User: The target is a four helix bundle protein: MSSNFKDNFSKRVYDYAVNIINFTKKLPNDPNTQILARQLLRSGTSVTANITEAQAASSKKDYINFYLHALKSANETKLWLNLLKDTLDRFPVGVESIIDETIEISKILGASVITMKKSLQK

The starting binder is a nanobody, numbered sequentially: QLQLVESGGGLVQAGGSLRLSCTASGSTLLMGWFRQGPGKEREFVAYIAGGSDTTYYADSVKGRFTISRDNAKNTLYLQMNSLKSEDTAVYYCAALSVSDFGKEVWGKGTRVTVSS

A model of the two together, with the target as the first chain:
Amino acid sequence: MSSNFKDNFSKRVYDYAVNIINFTKKLPNDPNTQILARQLLRSGTSVTANITEAQAASSKKDYINFYLHALKSANETKLWLNLLKDTLDRFPVGVESIIDETIEISKILGASVITMKKSLQK
Amino acid sequence: QLQLVESGGGLVQAGGSLRLSCTASGSTLLMGWFRQGPGKEREFVAYIAGGSDTTYYADSVKGRFTISRDNAKNTLYLQMNSLKSEDTAVYYCAALSVSDFGKEVWGKGTRVTVSS
Repeated sequence: MSSNFKDNFSKRVYDYAVNIINFTKKLPNDPNTQILARQLLRSGTSVTANITEAQAASSKKDYINFYLHALKSANETKLWLNLLKDTLDRFPVGVESIIDETIEISKILGASVITMKKSLQK
Repeated sequence: QLQLVESGGGLVQAGGSLRLSCTASGSTLLMGWFRQGPGKEREFVAYIAGGSDTTYYADSVKGRFTISRDNAKNTLYLQMNSLKSEDTAVYYCAALSVSDFGKEVWGKGTRVTVSS
């Protein structure tokens, strides 16, 4: 169990990226599904990548910008997951859990961006 | 500089309840609770995101502990029910500071002892 926020939240977002990767491996191999799978993989792992890059940001504006990009990627990931859910005859076990976690992460990111933007206006 | 002040620790019998409080002197991105039991490393308990009330719990406390915050008072709470001897620890409030763009700040801790 992590002993601080940065390690704990980093672990959560890392596990999220792993779950996205593993979910895409379960998707059917037809060409249309694989195009969506690649988009899902890119956007889902981009959430984690941007949060990781934020930890090394050199300015307040860069820190906020990484969170904005992570939020954009989370919203895009929600789109891909819902499109797959709505178009596959049978979707893999666990898709609802990934959708729920994507929503939870996007709420954290959105709240953080709003709070940080208000701090800059002062 | 962001300051965090915990209160509410004490001695309680197993099966009992206790409520911890933590007041922050400024705006936070996330607030949460960690604990360190005798001879153990500090471990995560729960956190809450500001503005959205999105919560997250360690498996060991799910269903027994409830984290919440009063944004008007800038105060974080941890309601601890069905306490076990394993919950004996120093409980620390922690937060990610807005003014320092995610810098982690810690309180001094409050001791909780659960007697059998």

Reply: Every structure and outcome here comes from computational prediction, with no laboratory measurement behind it.

User: The first candidate is Y56H. Binder Tyr56 rests against target Arg12. What does histidine do?

Reply: Predicted affinity is essentially unchanged, so the starting design remains the running best. His56 makes no lasting contact with the target, which suggests that the tyrosine's contact with Arg12 contributes little.

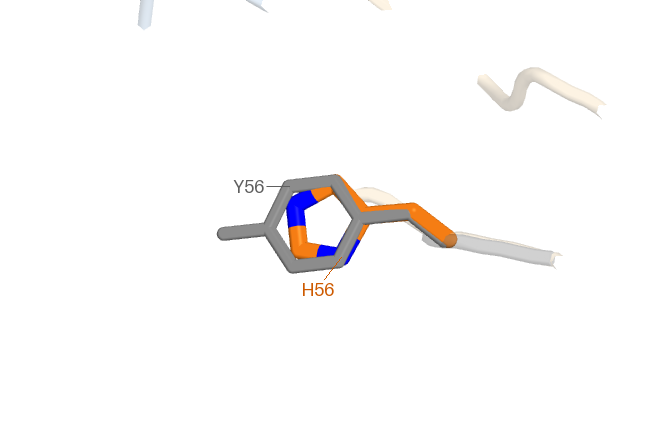
Y56H, with the old binder overlaid on the new pose; close-ups show the old side chain gray, the new one orange and target residues blue, though none is near enough here. Here and below, any dashes link polar atoms that lie close in one sampled model; the description keeps to bonds found in a majority of the models.

User: What about T28P? Binder Thr28 has no consistent contact with the target.

Reply: It is expected to hurt binding and is set aside. The variant cannot be placed confidently on the target. Proline restricts the backbone, so it may distort the loop carrying binder Leu29 and Leu30, which both touch the target.

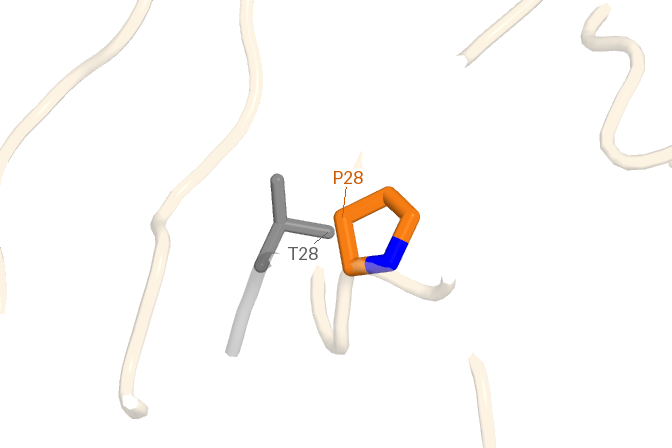
T28P, with no target residue close enough to draw.

User: Binder Phe101 lies against target Lys60, Tyr63, Ile64, Met116 and Leu120. How does F101I fare?

Reply: Predicted affinity rises, making this the running best. Ile101 keeps those contacts except Leu120. A smaller side chain may fit here more easily than the ring, though the contacts alone do not explain the gain.

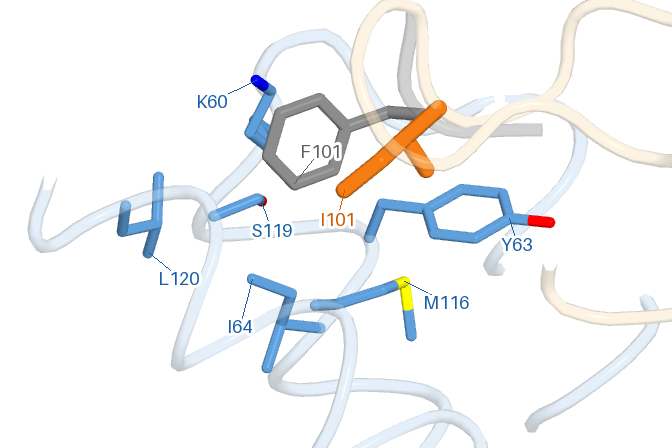
F101I among target Lys60, Tyr63, Ile64, Met116 and Leu120.

User: Binder Glu104 sits against target Asn4 and Phe5 and hydrogen-bonds to the backbone of Phe5 and Lys6. What happens with E104N?

Reply: The mutation is predicted to impair binding severely, so Glu104 stays. No reliable pose emerges. Those target residues begin a helix, where exposed backbone NH groups suit a negative charge, and the shorter, neutral asparagine probably serves them poorly.

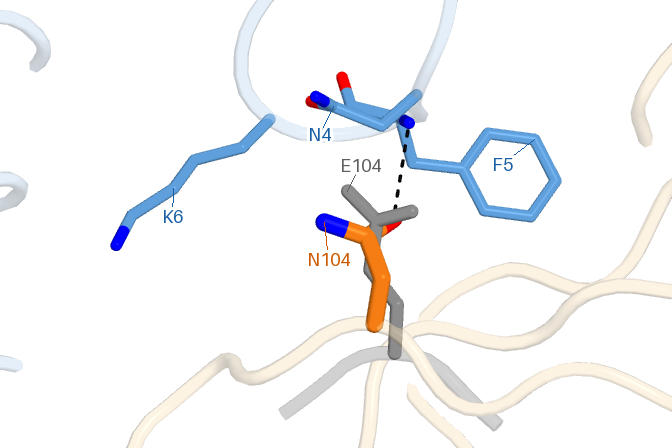
E104N beside target Asn4, Phe5 and Lys6.

User: And E104H, replacing the same glutamate at the start of that helix?

Reply: Predicted affinity falls steeply, and the running best stands. The binding pose is uncertain, so new contacts cannot be described. A mostly neutral ring likely reproduces neither the charge nor the hydrogen-bond geometry of the carboxylate.

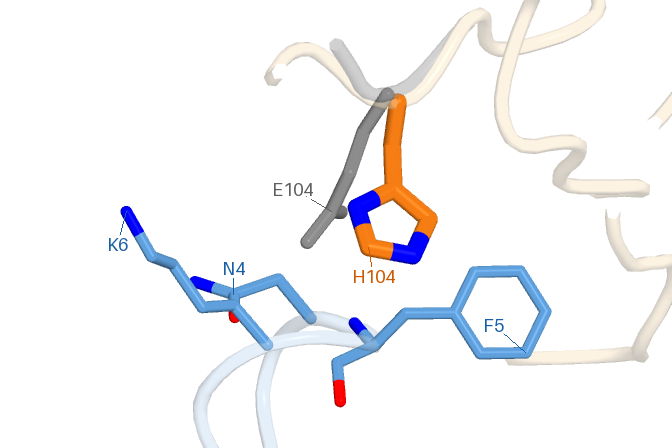
E104H, overlaid on the earlier design's pose, near target Asn4, Phe5 and Lys6.

User: The next candidate combines L29Y and V98A. Binder Leu29 touches target Ser112, Thr115 and Met116, while binder Val98 touches Thr115. What is the result?

Reply: The pair is expected to help binding, and both mutations join F101I in the running best. Tyr29 keeps leucine's partners and also packs against and hydrogen-bonds to target Tyr63. Ala98 still meets Thr115, while a backbone hydrogen bond between binder Phe44 and target Ser2 disappears. Tyrosine's longer reach may contribute, but neither mutation can be credited separately.

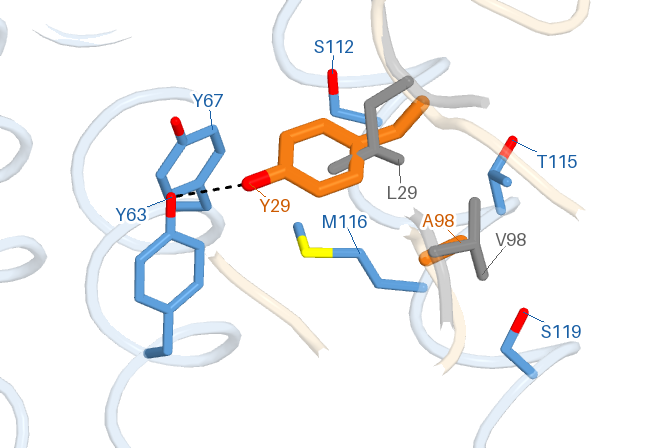
L29Y and V98A with target Tyr63, Tyr67, Ser112, Thr115, Met116 and Ser119.

User: Binder Glu104 now contacts target Asn4 and Phe5, with a hydrogen bond to the Phe5 backbone. What does E104I do?

Reply: It is expected to hurt binding badly and is dropped. The variant has no dependable pose. Isoleucine's side chain cannot accept hydrogen bonds, so it would presumably leave that backbone without a partner.

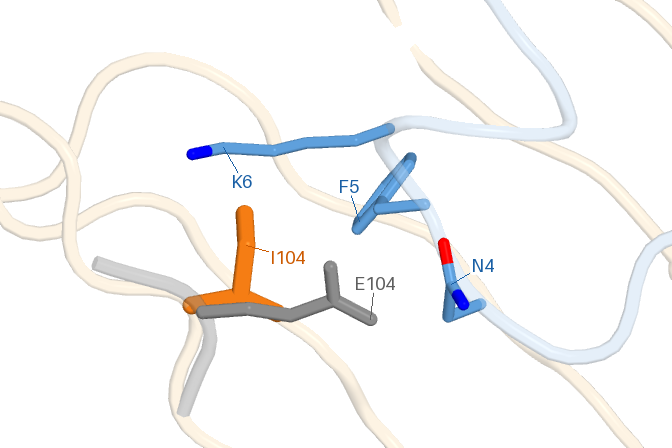
E104I, overlaid on the earlier design's pose, beside target Asn4, Phe5 and Lys6.

User: What if that glutamate, bonded to the target's Phe5 backbone, becomes glutamine in E104Q?

Reply: Predicted affinity falls, so glutamate is retained. Gln104 preserves both the packing and the hydrogen bond. Elsewhere, binder Phe44 and Tyr47 gain contacts with target Ser2 and Ile108, while binder Arg42 and Ala98 lose theirs with Ser3 and Thr115. Since glutamine is close in shape but neutral, charge probably matters here.

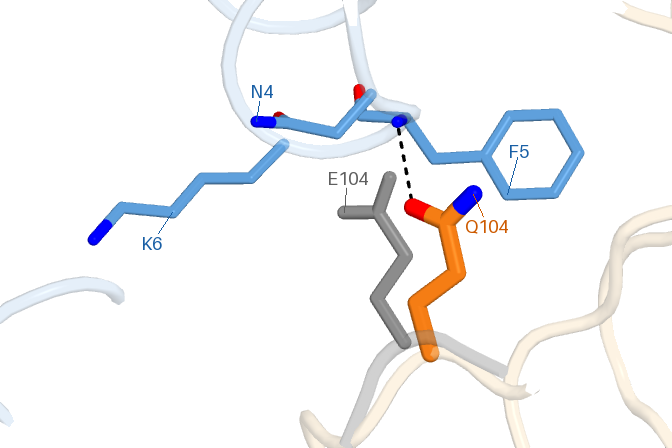
E104Q next to target Asn4, Phe5 and Lys6.

User: Binder Leu30 leans on target Phe5. How does L30R compare?

Reply: Predicted affinity falls sharply, and leucine stays. Arg30 still touches Phe5, but binder Ala98 loses target Thr115. Several hydrophobic binder residues surround Phe5, and burying a charge among them is likely costly even when the contact survives.

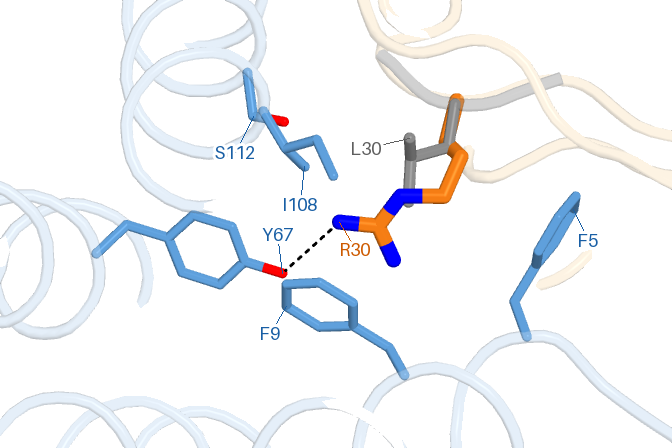
L30R with target Phe5, Phe9, Tyr67, Ile108 and Ser112.

User: What about T54Q with A98L? Binder Thr54 touches the target's Glu104, Lys107 and Ile108, and binder Ala98 touches target Thr115.

Reply: Together they are predicted to impair binding, and neither is kept. Gln54 retains only Lys107. Leu98 reaches target Thr115, Met116 and Ser119, and its backbone bonds to target Lys60 in place of binder Ser99. Despite added contacts elsewhere, binder Ile101 loses target Ile64 and Met116. Leucine may displace its loop, or glutamine may fit poorly; the effects cannot be separated.

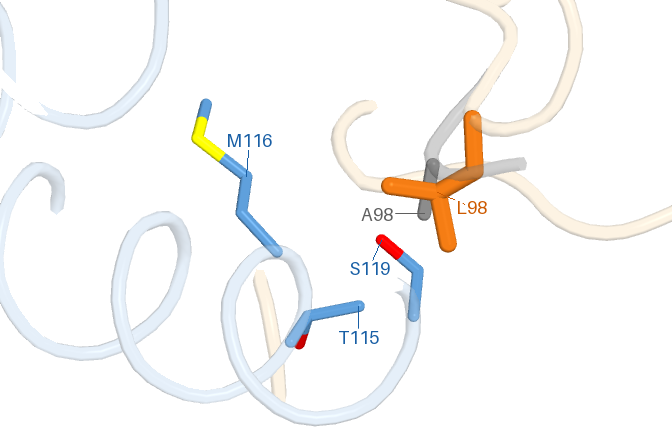
A98L near target Thr115, Met116 and Ser119.

User: Binder Leu30 and Leu96 both press against target Phe5. What follows from L30V with L96K?

Reply: This candidate is expected to hurt binding greatly, leaving the running best as it is. Both new residues still touch Phe5, but binder Tyr29 loses its hydrogen bond to target Tyr63, and binder Ala98 and Ile101 lose target Thr115 and Ile64, respectively. A charge beside the aromatic ring, looser packing from valine, or both could be responsible.

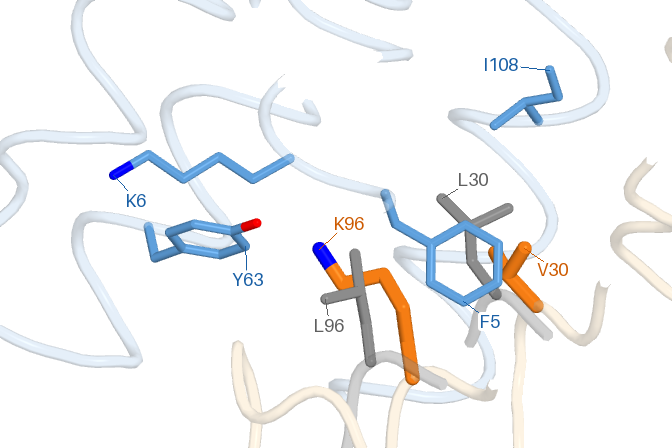
L30V and L96K with target Phe5, Lys6, Tyr63 and Ile108.

User: Binder Tyr29 hydrogen-bonds to target Tyr63 and lies against it, Ser112, Thr115 and Met116. What does Y29I change?

Reply: Predicted binding stays about level, and the running best keeps tyrosine. Ile29 touches only Ser112 and Met116. Hydrophobic packing there may be sufficient, so the bond to Tyr63 appears dispensable in this design.

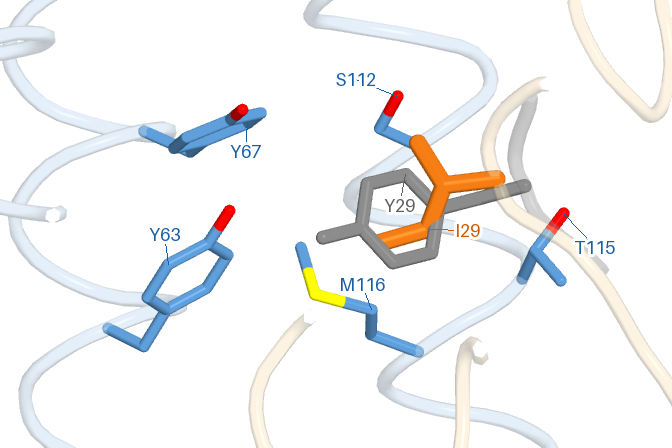
Y29I facing target Tyr63, Tyr67, Ser112, Thr115 and Met116.

User: Next is A98V with E104D. Binder Ala98 meets target Thr115, and binder Glu104 touches target Asn4 and Phe5, bonding to the latter's backbone. How do they fare?

Reply: There is little change in predicted affinity, so neither is carried forward. Asp104 keeps the packing and bonds to the backbone of target Phe5 and Lys6. Val98 touches target Thr115 and Ser119 and takes over binder Ser99's backbone bond to target Lys60. A shorter acid seems acceptable at position 104, consistent with a role for charge, although the two mutations could offset each other.

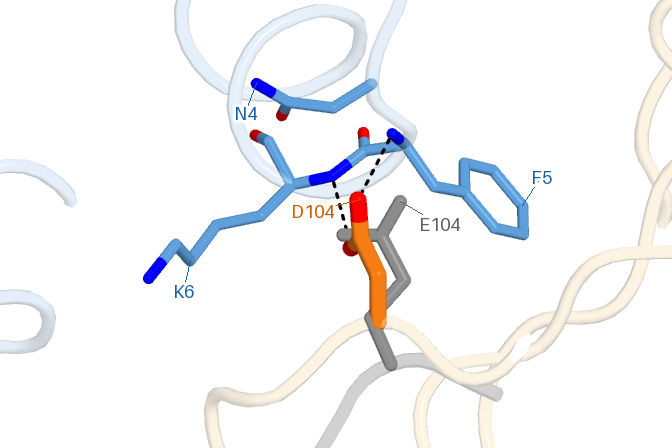
E104D alongside target Asn4, Phe5 and Lys6.

User: Binder Ile101 contacts target Lys60, Tyr63, Ile64 and Met116. What about I101E?

Reply: It is predicted to improve binding and becomes the running best. Glu101 lies against target Ser59, Lys60 and Tyr63 and hydrogen-bonds to the backbone of Ser59 and Lys60, while its own backbone bonds to target Lys6. Binder Tyr29 adds a bond to target Tyr67, and binder Leu30 and Arg42 gain packing with Phe9 and Ser3, though binder Trp106 loses Asn4. The carboxylate probably caps the start of another target helix, which isoleucine cannot do.

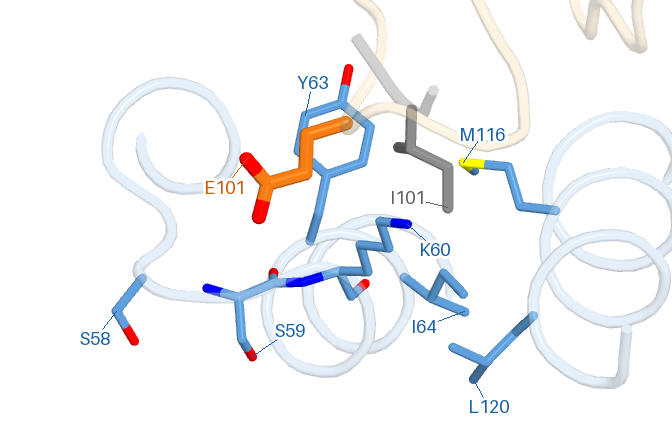
I101E with target Ser58, Ser59, Lys60, Tyr63, Ile64 and Met116.

User: With binder Glu101 bonded to the backbone of target Ser59 and Lys60, what does E101F do?

Reply: Restoring phenylalanine is expected to hurt binding, so Glu101 remains. Phe101 touches Ser59 and Lys60 but makes none of glutamate's hydrogen bonds. A new backbone bond from binder Ala98 to target Ser119 apparently fails to compensate.

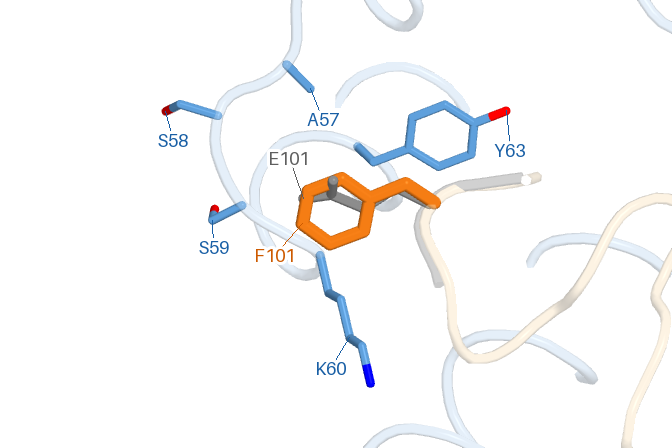
E101F near target Ala57, Ser58, Ser59, Lys60 and Tyr63.

User: Binder Ser52 only grazes target Ala111. What is the effect of S52D?

Reply: Predicted affinity rises, and the mutation enters the running best. Asp52 has no persistent target contact itself, but neighbouring binder Asp53 and Thr54 now rest against target Lys107. The benefit may be indirect, through loop shape or added negative charge near that lysine.

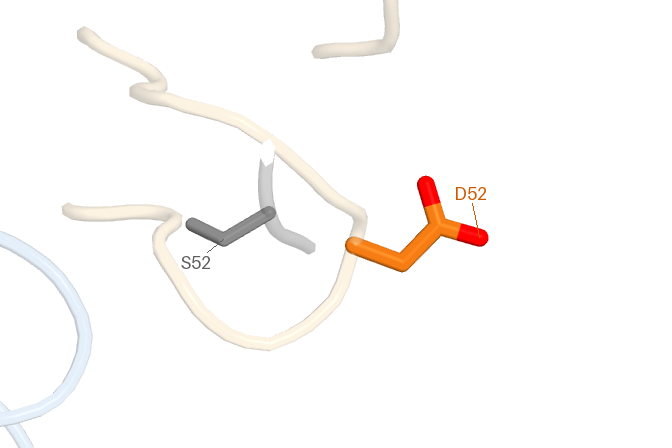
S52D, with the old binder overlaid on the new pose and no target residue near enough to draw.

User: Which design is best overall?

Reply: It carries L29Y, S52D, V98A and F101E: QLQLVESGGGLVQAGGSLRLSCTASGSTYLMGWFRQGPGKEREFVAYIAGGDDTTYYADSVKGRFTISRDNAKNTLYLQMNSLKSEDTAVYYCAALSASDEGKEVWGKGTRVTVSS

Its predicted binding is far better than the starting design's, and its interface is modelled with confidence.

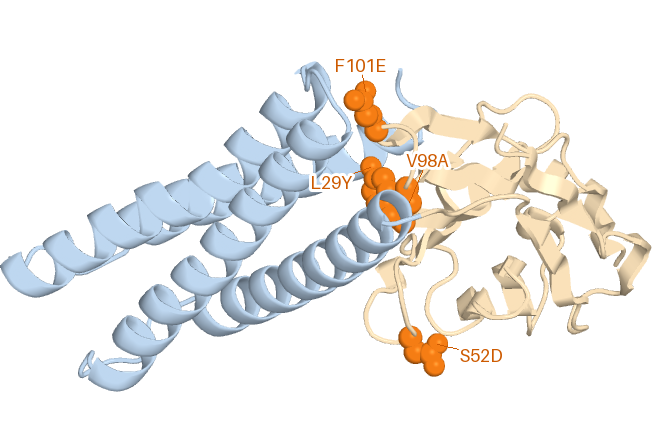
The final complex, with the target pale blue, the binder pale orange and side chains that differ from the start as orange spheres.

User: What does this target want from a binder?

Reply: The predictions favor a hydrophobic pocket around target Phe5, formed by binder Leu30, Phe34, Tyr47, Ala94 and Leu96, together with acidic side chains at two helix starts. Binder Glu104 meets the backbone of target Phe5 and Lys6, and aspartate may also serve. Binder Glu101 meets the backbone of target Ser59 and Lys60, and is preferred to isoleucine or phenylalanine.

They also favor a sizeable side chain at binder position 29 against target Ser112 and Met116, where tyrosine and isoleucine do similarly well. Aspartate is preferred to serine at binder position 52, beside the salt bridge from binder Asp53 to target Lys107. Alanine or valine appears acceptable at binder position 98, and position 56 tolerates histidine.

The predictions disfavor neutral replacements for binder Glu104, arginine at position 30 and proline at position 28. They also argue against L30V with L96K and T54Q with A98L, though that evidence applies only to the pairs.